# Substitutions in a nanobody against an archaeal PIN domain protein

The target was a PIN domain-containing protein from Archaea.

Target sequence: MEEILYDTNILIDLLKQNTENIKGYTTALNIVEYPKILKIKQLNIIYPTPRDYKTAITISKNLYKKGKPVPAIDIITAAIAINRKLTLLTKNIHFKYIKEVEEKLQLKLIKHSFSIKPS

Starting nanobody, numbered sequentially along the chain: QVQLVESGGGLVQAGGSLRLSCAASGYLSVLYDMGWYRQAPGKERELVAGISSIDGSTYYADSVKGRFTISRDNAKNTVYLQMNSLKPEDTAVYYCAAINVLTDRPDYWGQGTQVTVSS

Co-folded model of the target and the binder:
Amino acid sequence: MEEILYDTNILIDLLKQNTENIKGYTTALNIVEYPKILKIKQLNIIYPTPRDYKTAITISKNLYKKGKPVPAIDIITAAIAINRKLTLLTKNIHFKYIKEVEEKLQLKLIKHSFSIKPS
Amino acid sequence: QVQLVESGGGLVQAGGSLRLSCAASGYLSVLYDMGWYRQAPGKERELVAGISSIDGSTYYADSVKGRFTISRDNAKNTVYLQMNSLKPEDTAVYYCAAINVLTDRPDYWGQGTQVTVSS
Repeated sequence: MEEILYDTNILIDLLKQNTENIKGYTTALNIVEYPKILKIKQLNIIYPTPRDYKTAITISKNLYKKGKPVPAIDIITAAIAINRKLTLLTKNIHFKYIKEVEEKLQLKLIKHSFSIKPS
Repeated sequence: QVQLVESGGGLVQAGGSLRLSCAASGYLSVLYDMGWYRQAPGKERELVAGISSIDGSTYYADSVKGRFTISRDNAKNTVYLQMNSLKPEDTAVYYCAAINVLTDRPDYWGQGTQVTVSS
């Protein structure tokens, strides 16, 4: 099974589909944002650590230098993904800006479009 | 190991209908979108229709829009392609594929089912 960190917008969609096979990780921050995530008992919940905040501050400094502010919750989510080597699955384009300043972020950005061609 | 098995192909008169099924044996996680491809003699395999396992959004090639409908029964791990108003140019071998949402590449293919549309 892949090491996936699910963002809130993905979990909302999966709950709408009644998907039975939601395995992987989410953050306590995402649960604060959307408490219905607690219905998914298979998910591992990550609580941010001081190390995650240290990583997040470094990312924020680099975003500031580029003039591309991103909400703090997104920066902390990215820091968690980086520190645990998880692939972040999300629809939120702010993570594209974070990836630009922190290439270690493993990011899969979902566009709501189906993949067009095998290659 | 996952196996995909197509069924429902056959010979049909132009204007007729067929319903293809793709049953997955084994376990498919949320990480796989499902697609129907087709390949006519002397042509490249093309994506005809697809369905996201995350939010259920669909894709159709322009040549089949309004005539084909993809659907999925998550409880049965089965994907369907309803093909209406069939034309001789729809004649092809139809393949089911499981497409990895992280890589956008098909990891699993069925063996194919022949659809022949006579004029």

All structures and binding changes were computed rather than measured, and reflect how a prediction model judged each variant's interface.

## CDR2 and CDR3 against the target

The first step, Gly56Leu, left predicted binding as it was. Gly56, in the nanobody's CDR2, had only grazed target Gln17, and leucine packed against it. The backbone hydrogen bonding to Gln17 also shifted from binder Asp55 to Ser53 and Ile54. The rearrangement brought no clear benefit, so the starting design remained the parent, the best design so far and the basis for the next step.

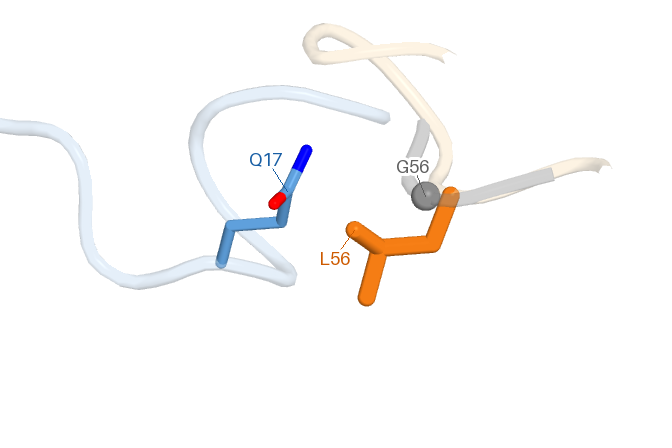
Gly56Leu beside target Gln17, with the old side chain in gray, the new one in orange and target residues in blue. These views use one predicted model apiece and draw its polar contacts as dashes; a bond that most other predictions lack is treated as absent in the text.

Ser52Met had no appreciable effect on modelled binding. Methionine reached from CDR2 to lie against target Phe114, which serine had hardly touched. Elsewhere, binder Tyr27 gained a hydrogen bond to the backbone of target Asn21, and binder Asp55 a salt bridge to target Lys91. The contacts did not explain why these additions achieved so little, and the substitution was dropped.

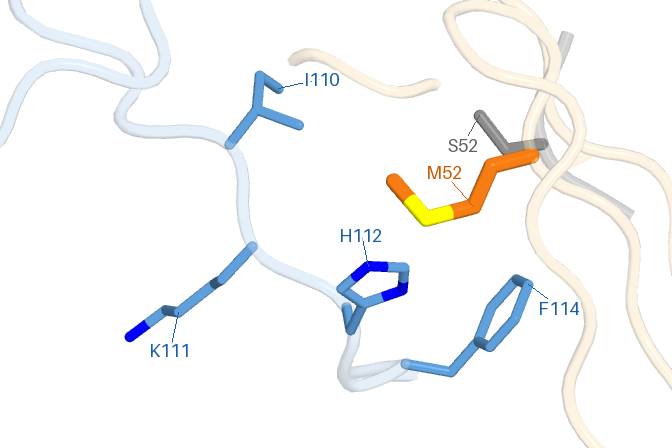
Ser52Met with target Ile110, Lys111, His112 and Phe114.

The predicted grip of the Ser52Tyr/Val101Ile variant on the target tightened. Where serine had offered almost nothing, Tyr52 lay along target His112, Ser113 and Phe114 and hydrogen-bonded to the Ser113 backbone. A broad ring with a polar tip is plausibly well suited to such a loop. In CDR3, Ile101 kept valine's backbone hydrogen bond to target Lys108 and, being a carbon larger, also reached target Leu89. Either substitution could have been responsible, and both passed into the new parent.

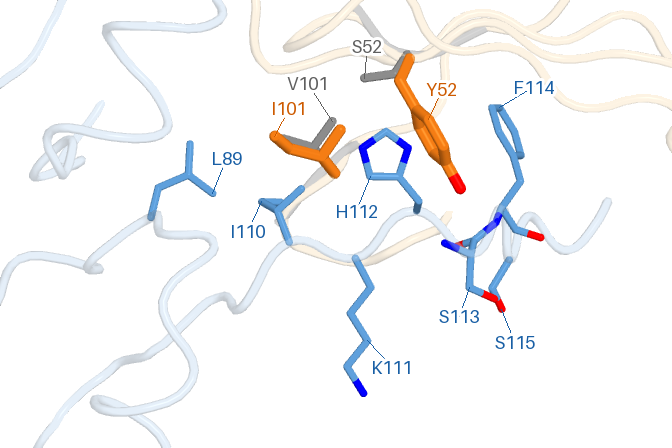
Ser52Tyr/Val101Ile with target Leu89 and the stretch from Ile110 to Ser115.

For Ser57Thr/Asp104Glu, the model expected binding to hold. In CDR2, Ser57 had hydrogen-bonded to target His112, whereas threonine merely brushed target Phe114. In CDR3, glutamate preserved aspartate's salt bridge to target Lys108, although binder Leu102 lost contact with target Ile4. The lysine seemed to accept an acid of either length. The parent was kept.

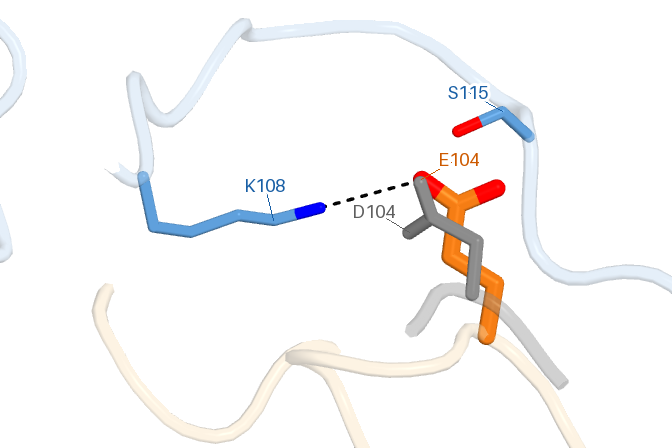
Asp104Glu with target Lys108 and Ser115.

What Tyr52Leu/Gly56His did to predicted binding was weaken it. The model could not place this variant reliably, so there were no new contacts to interpret. Leucine lacks the hydroxyl with which tyrosine can bond to the backbone of target Ser113, and histidine adds bulk where glycine had sat near target Gln17. Either might have mattered, and neither was retained.

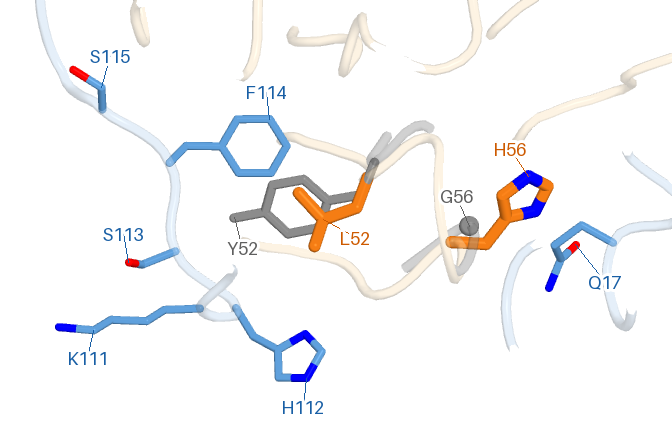
Tyr52Leu/Gly56His with target Gln17 and the stretch from Lys111 to Ser115.

Ile54Arg/Leu102Thr greatly weakened modelled binding and was discarded. In the parent, CDR2's Ile54 rested on the target helix bearing Ile10, Asp13 and Leu14, while CDR3's Leu102 covered the target strand residues Ile4 and Lys108. The variant had no trustworthy bound arrangement. Putting a charge on a largely hydrophobic patch, even one with an aspartate nearby, may have been costly, as may shortening leucine to a polar threonine. The two effects could not be separated.

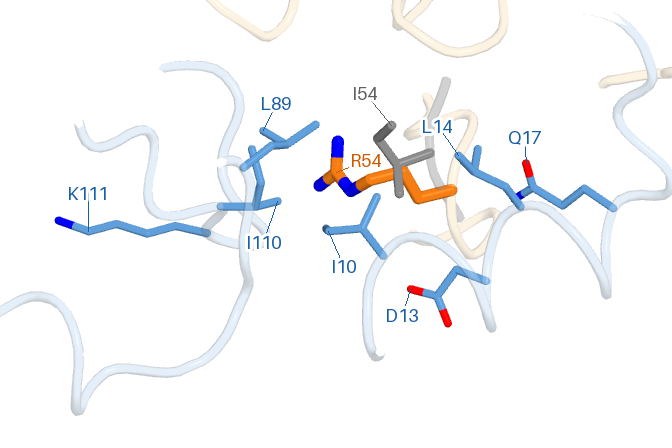
Ile54Arg among target residues including Ile10, Asp13, Leu14 and Ile110.

## Around target Phe114 and Ile4

The computed grip of the Leu31Met/Tyr59Leu variant neither tightened nor loosened. In CDR1, Leu31 had touched target Glu2 and Ile4, and methionine kept only Ile4. In CDR2, leucine took over tyrosine's packing against target Phe114, suggesting that this contact did not require an aromatic partner. Backbone bonding to target Gln17 again moved from binder Asp55 to Ser53 and Ile54. The parent stayed unchanged.

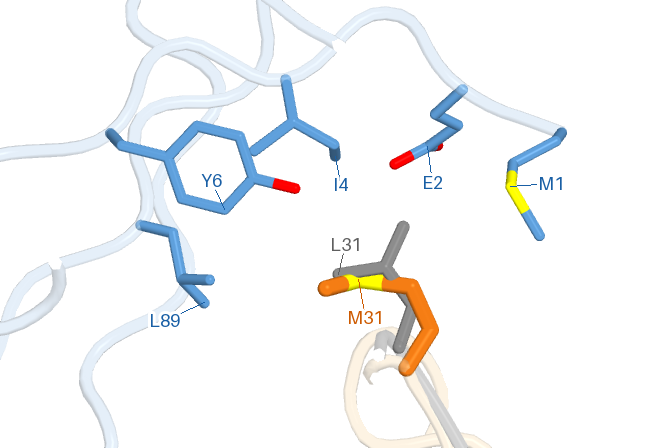
Leu31Met with target Met1, Glu2, Ile4, Tyr6 and Leu89.

For Gly50Ser/Gly56Leu, the model expected binding to fall sharply. These CDR2 glycines had lightly touched target Phe114 and Gln17, respectively, and the variant could not be positioned with confidence. Gly56Leu alone had been tolerated, which cast suspicion on Ser50 or on the combination, although that earlier test had used a different parent. The pair was not carried forward.

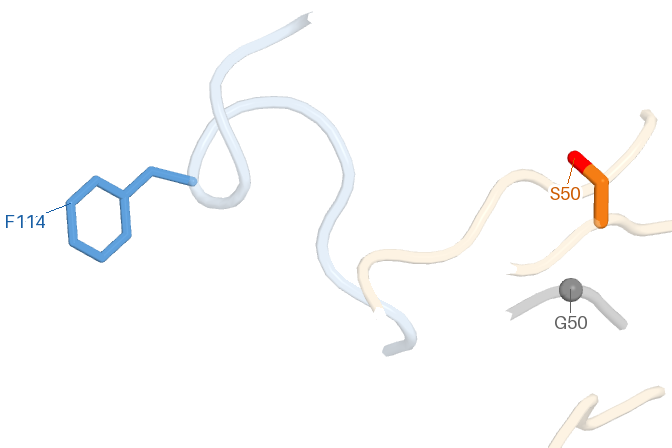
Gly50Ser beside target Phe114.

Asp33Leu/Tyr52Met left predicted binding about where it was. Met52 still packed against target Phe114 but gave up tyrosine's contacts with target His112 and Ser113, including the hydrogen bond. In CDR1, Asp33 had scarcely reached Phe114, whereas leucine met both that ring and target Ile116. Binder Asp55 also gained a salt bridge to target Lys91. Gains and losses may have cancelled, and the parent kept Asp33 and Tyr52.

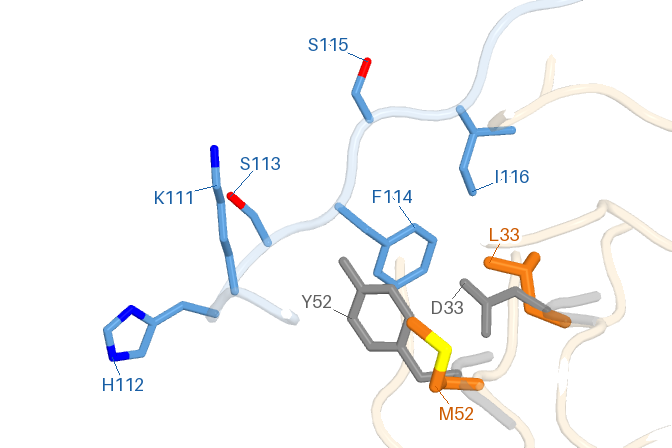
Asp33Leu/Tyr52Met with the target stretch from Lys111 to Ile116.

Leu102Met/Asp104Glu improved predicted binding and became the parent. Met102 retained leucine's contacts with target Ile4 and Lys108 and extended to target Thr87, while Glu104 maintained the salt bridge to Lys108. A longer, flexible hydrophobic side chain may have fitted better across these strands. That made methionine the likelier contributor, particularly as Asp104Glu had appeared in a neutral pair, but neither substitution was tested alone.

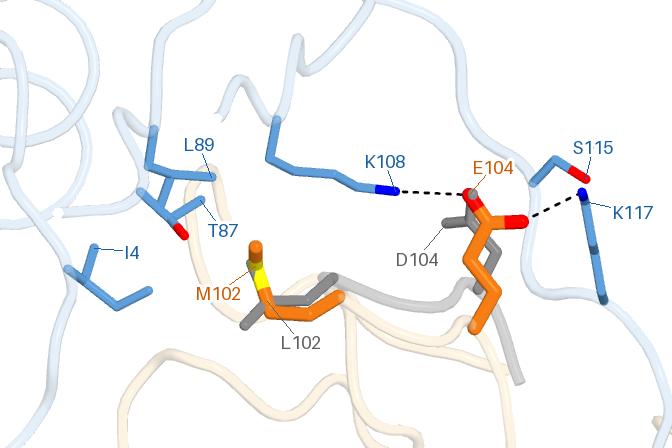
Leu102Met/Asp104Glu with target residues including Ile4, Thr87, Leu89 and Lys108.

## Binder position 50 and CDR1

The modelled grip of the Gly50Met variant loosened. Glycine had made only glancing contact with target Phe114, and methionine would ordinarily be a reasonable partner for a phenyl ring. Crowding in this parent was one possible cause, but no dependable complex emerged to show it. The parent kept its glycine.

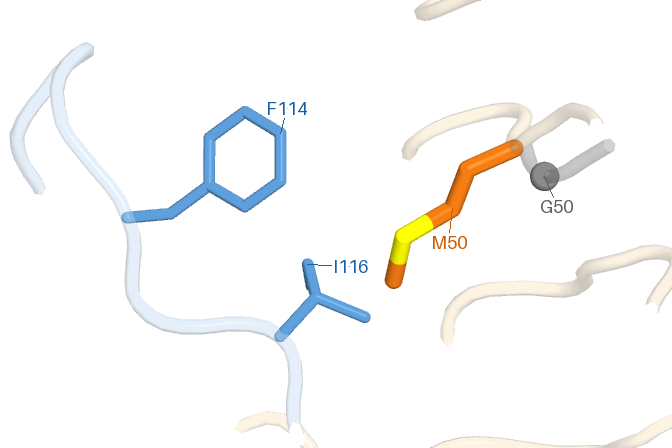
Gly50Met with target Phe114 and Ile116.

For Tyr32Thr, the model expected binding to rise. Neither side chain at this CDR1 position made a persistent contact with the target, so the effect was probably indirect. Neighbouring Leu31 moved from target Ile4 to target Tyr6 and Leu89, binder Ile101 gave up its contact with Leu89, and binder Ile54 gained target Ile110. Removing the large ring may have let the loops settle differently on the hydrophobic surface. Thr32 was carried forward.

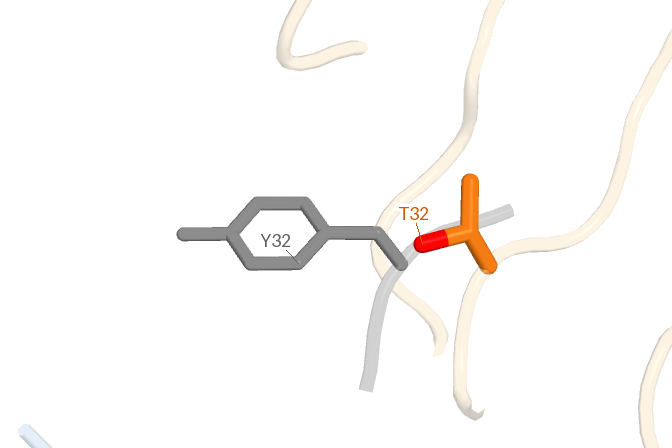
Tyr32Thr, with no target residue close enough to be drawn.

What Gly50Met/Tyr59Asn/Pro106Ala did to predicted binding was strengthen it, and all three substitutions entered the parent. Met50 now packed against target Phe114, as did Asn59 in place of tyrosine. Framework Ala61 joined them, while binder Tyr52 left that ring and binder Ser57 gained a hydrogen bond to target His112. In CDR3, Pro106 had skimmed target Lys117, and alanine made no lasting contact.

Gly50Met had thus been unfavorable alone, yet belonged to a favorable set. Shrinking residue 59 might have made room for methionine beside Phe114. That remained an inference, since Pro106Ala arrived at the same time and the parent had meanwhile acquired Thr32.

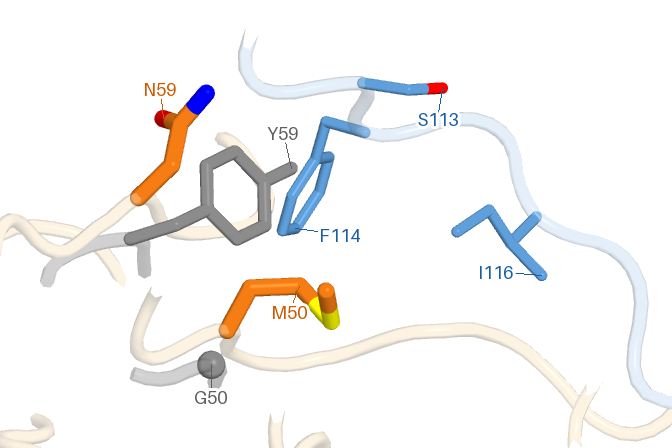
Gly50Met/Tyr59Asn with target Ser113, Phe114 and Ile116.

## The margins of CDR1 and the turn of CDR2

Ser29Gln/Asp33Asn had essentially no effect on computed binding. Neither CDR1 position engaged the target consistently, before or after, which fitted the tolerance of these polar exchanges. Binder Ile99 lost its packing against target Ile116 without an evident net cost. The pair was not adopted.

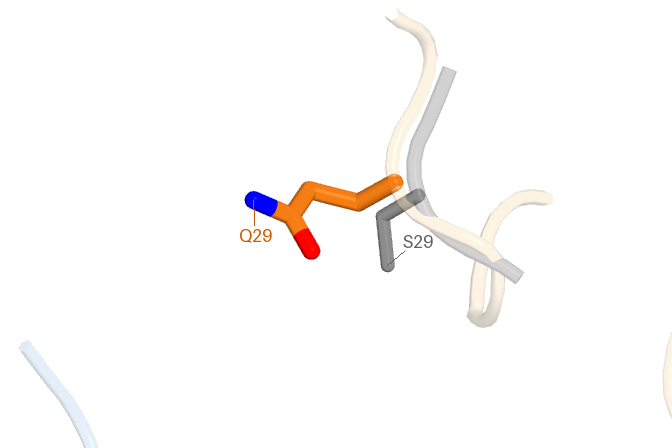
Ser29Gln, with no target residue near enough to be shown.

The predicted grip of the Ser29Gln/Gly35Ala variant was neither tighter nor looser. Once more, the old and new CDR1 residues lacked stable target contacts. Elsewhere, binder Met50 gained target Ile116 and binder Asp55 packed against target His112, while binder Leu31 lost target Tyr6. These shifts apparently amounted to little, and the parent stood.

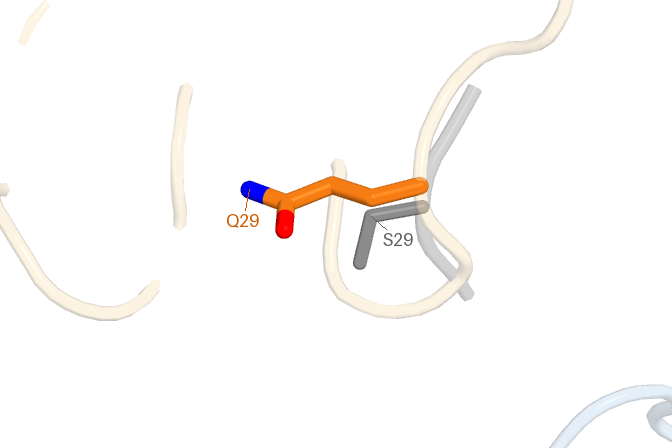
Ser29Gln from the Ser29Gln/Gly35Ala variant, with no target residue within drawing range.

For Tyr52His/Asp55Gln/Ser57Asp, the model expected binding to fall steeply. His52 still packed against and hydrogen-bonded to target His112, but lacked tyrosine's bonds to the backbone of His112 and Ser113. Asp57 lost serine's hydrogen bond to His112 and hardly touched it. Gln55 looked benign: it removed a negative charge from beside target Asp13, kept a hydrogen bond to His112 and added a backbone bond to target Gln17. Binder Met102 also gained target Glu2.

The lost bonds to the target loop, or the new charge at position 57, may have outweighed those gains, although the contacts did not fully explain so large a drop. The set was rejected.

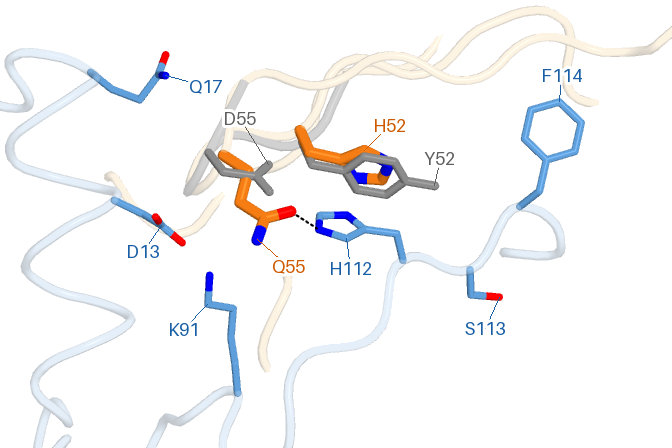
Tyr52His/Asp55Gln with target residues including Asp13, Gln17, His112 and Ser113.

Gly35Ala on its own left predicted binding as it was. Neither glycine nor alanine at this CDR1 position held a contact with the target, and the extra methyl group appeared simply to be tolerated. It was not kept.

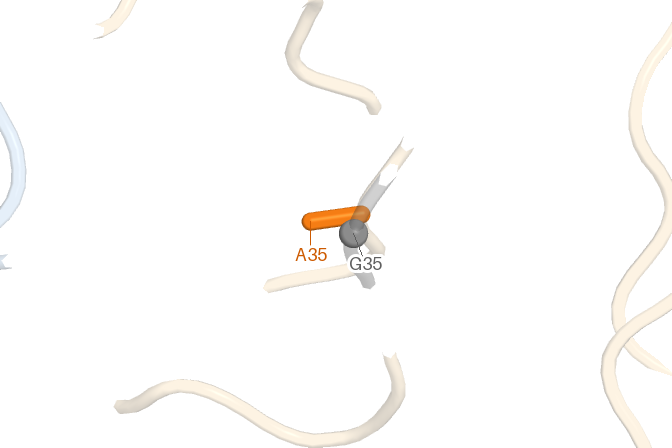
Gly35Ala, with no target residue close enough to appear.

## The whole interface

The best design was the parent established by Gly50Met/Tyr59Asn/Pro106Ala. In full, it carried Tyr32Thr/Gly50Met/Ser52Tyr/Tyr59Asn/Val101Ile/Leu102Met/Asp104Glu/Pro106Ala. It was predicted to bind far better than the starting nanobody, with moderate confidence in the modelled interface.

Final sequence: QVQLVESGGGLVQAGGSLRLSCAASGYLSVLTDMGWYRQAPGKERELVAMIYSIDGSTNYADSVKGRFTISRDNAKNTVYLQMNSLKPEDTAVYYCAAINIMTERADYWGQGTQVTVSS

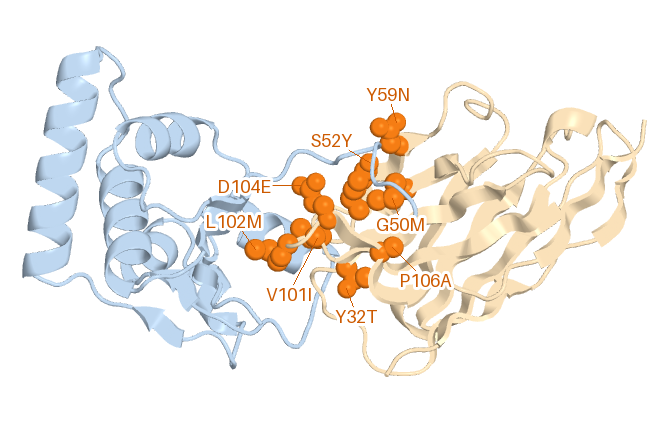
The whole final complex, with the target in pale blue, the binder in pale orange and the side chains that differ from the start as orange spheres.

The predictions favored a binder that met the target loop from His112 to Pro118 with both packing and hydrogen bonds. Binder Leu47, Met50, Asn59 and Ala61 surrounded target Phe114, and binder Ile99 lay against target Ile116. Framework Tyr37, Arg45 and Trp109 covered target Pro118, with Tyr37 also bonding to the Ile116 backbone. Around target His112 and Ser113, the favored side chains were hydrogen-bonding ones, Tyr52, Asp55 and Ser57, although methionine at 52 was tolerated alongside Leu33.

On the target's helix and strands, the favored contacts were mostly hydrophobic: binder Ile54 against Ile10 and Leu14, binder Leu31 against Tyr6 and Leu89, and binder Met102 against Ile4 and Leu89. Target Lys108 was held by a backbone hydrogen bond with Ile101 and by an acidic side chain at binder position 104. Threonine was preferred to tyrosine at binder position 32, despite making no steady contact itself.

The predictions argued against combining a charge at binder position 54 with a small polar residue at 102, against Tyr52Leu/Gly56His and Gly50Ser/Gly56Leu, and against the Tyr52His/Asp55Gln/Ser57Asp rewrite of CDR2. Methionine at 50 was favored only in a setting that included a smaller residue at 59, so the side chains around target Phe114 appeared best chosen as a group.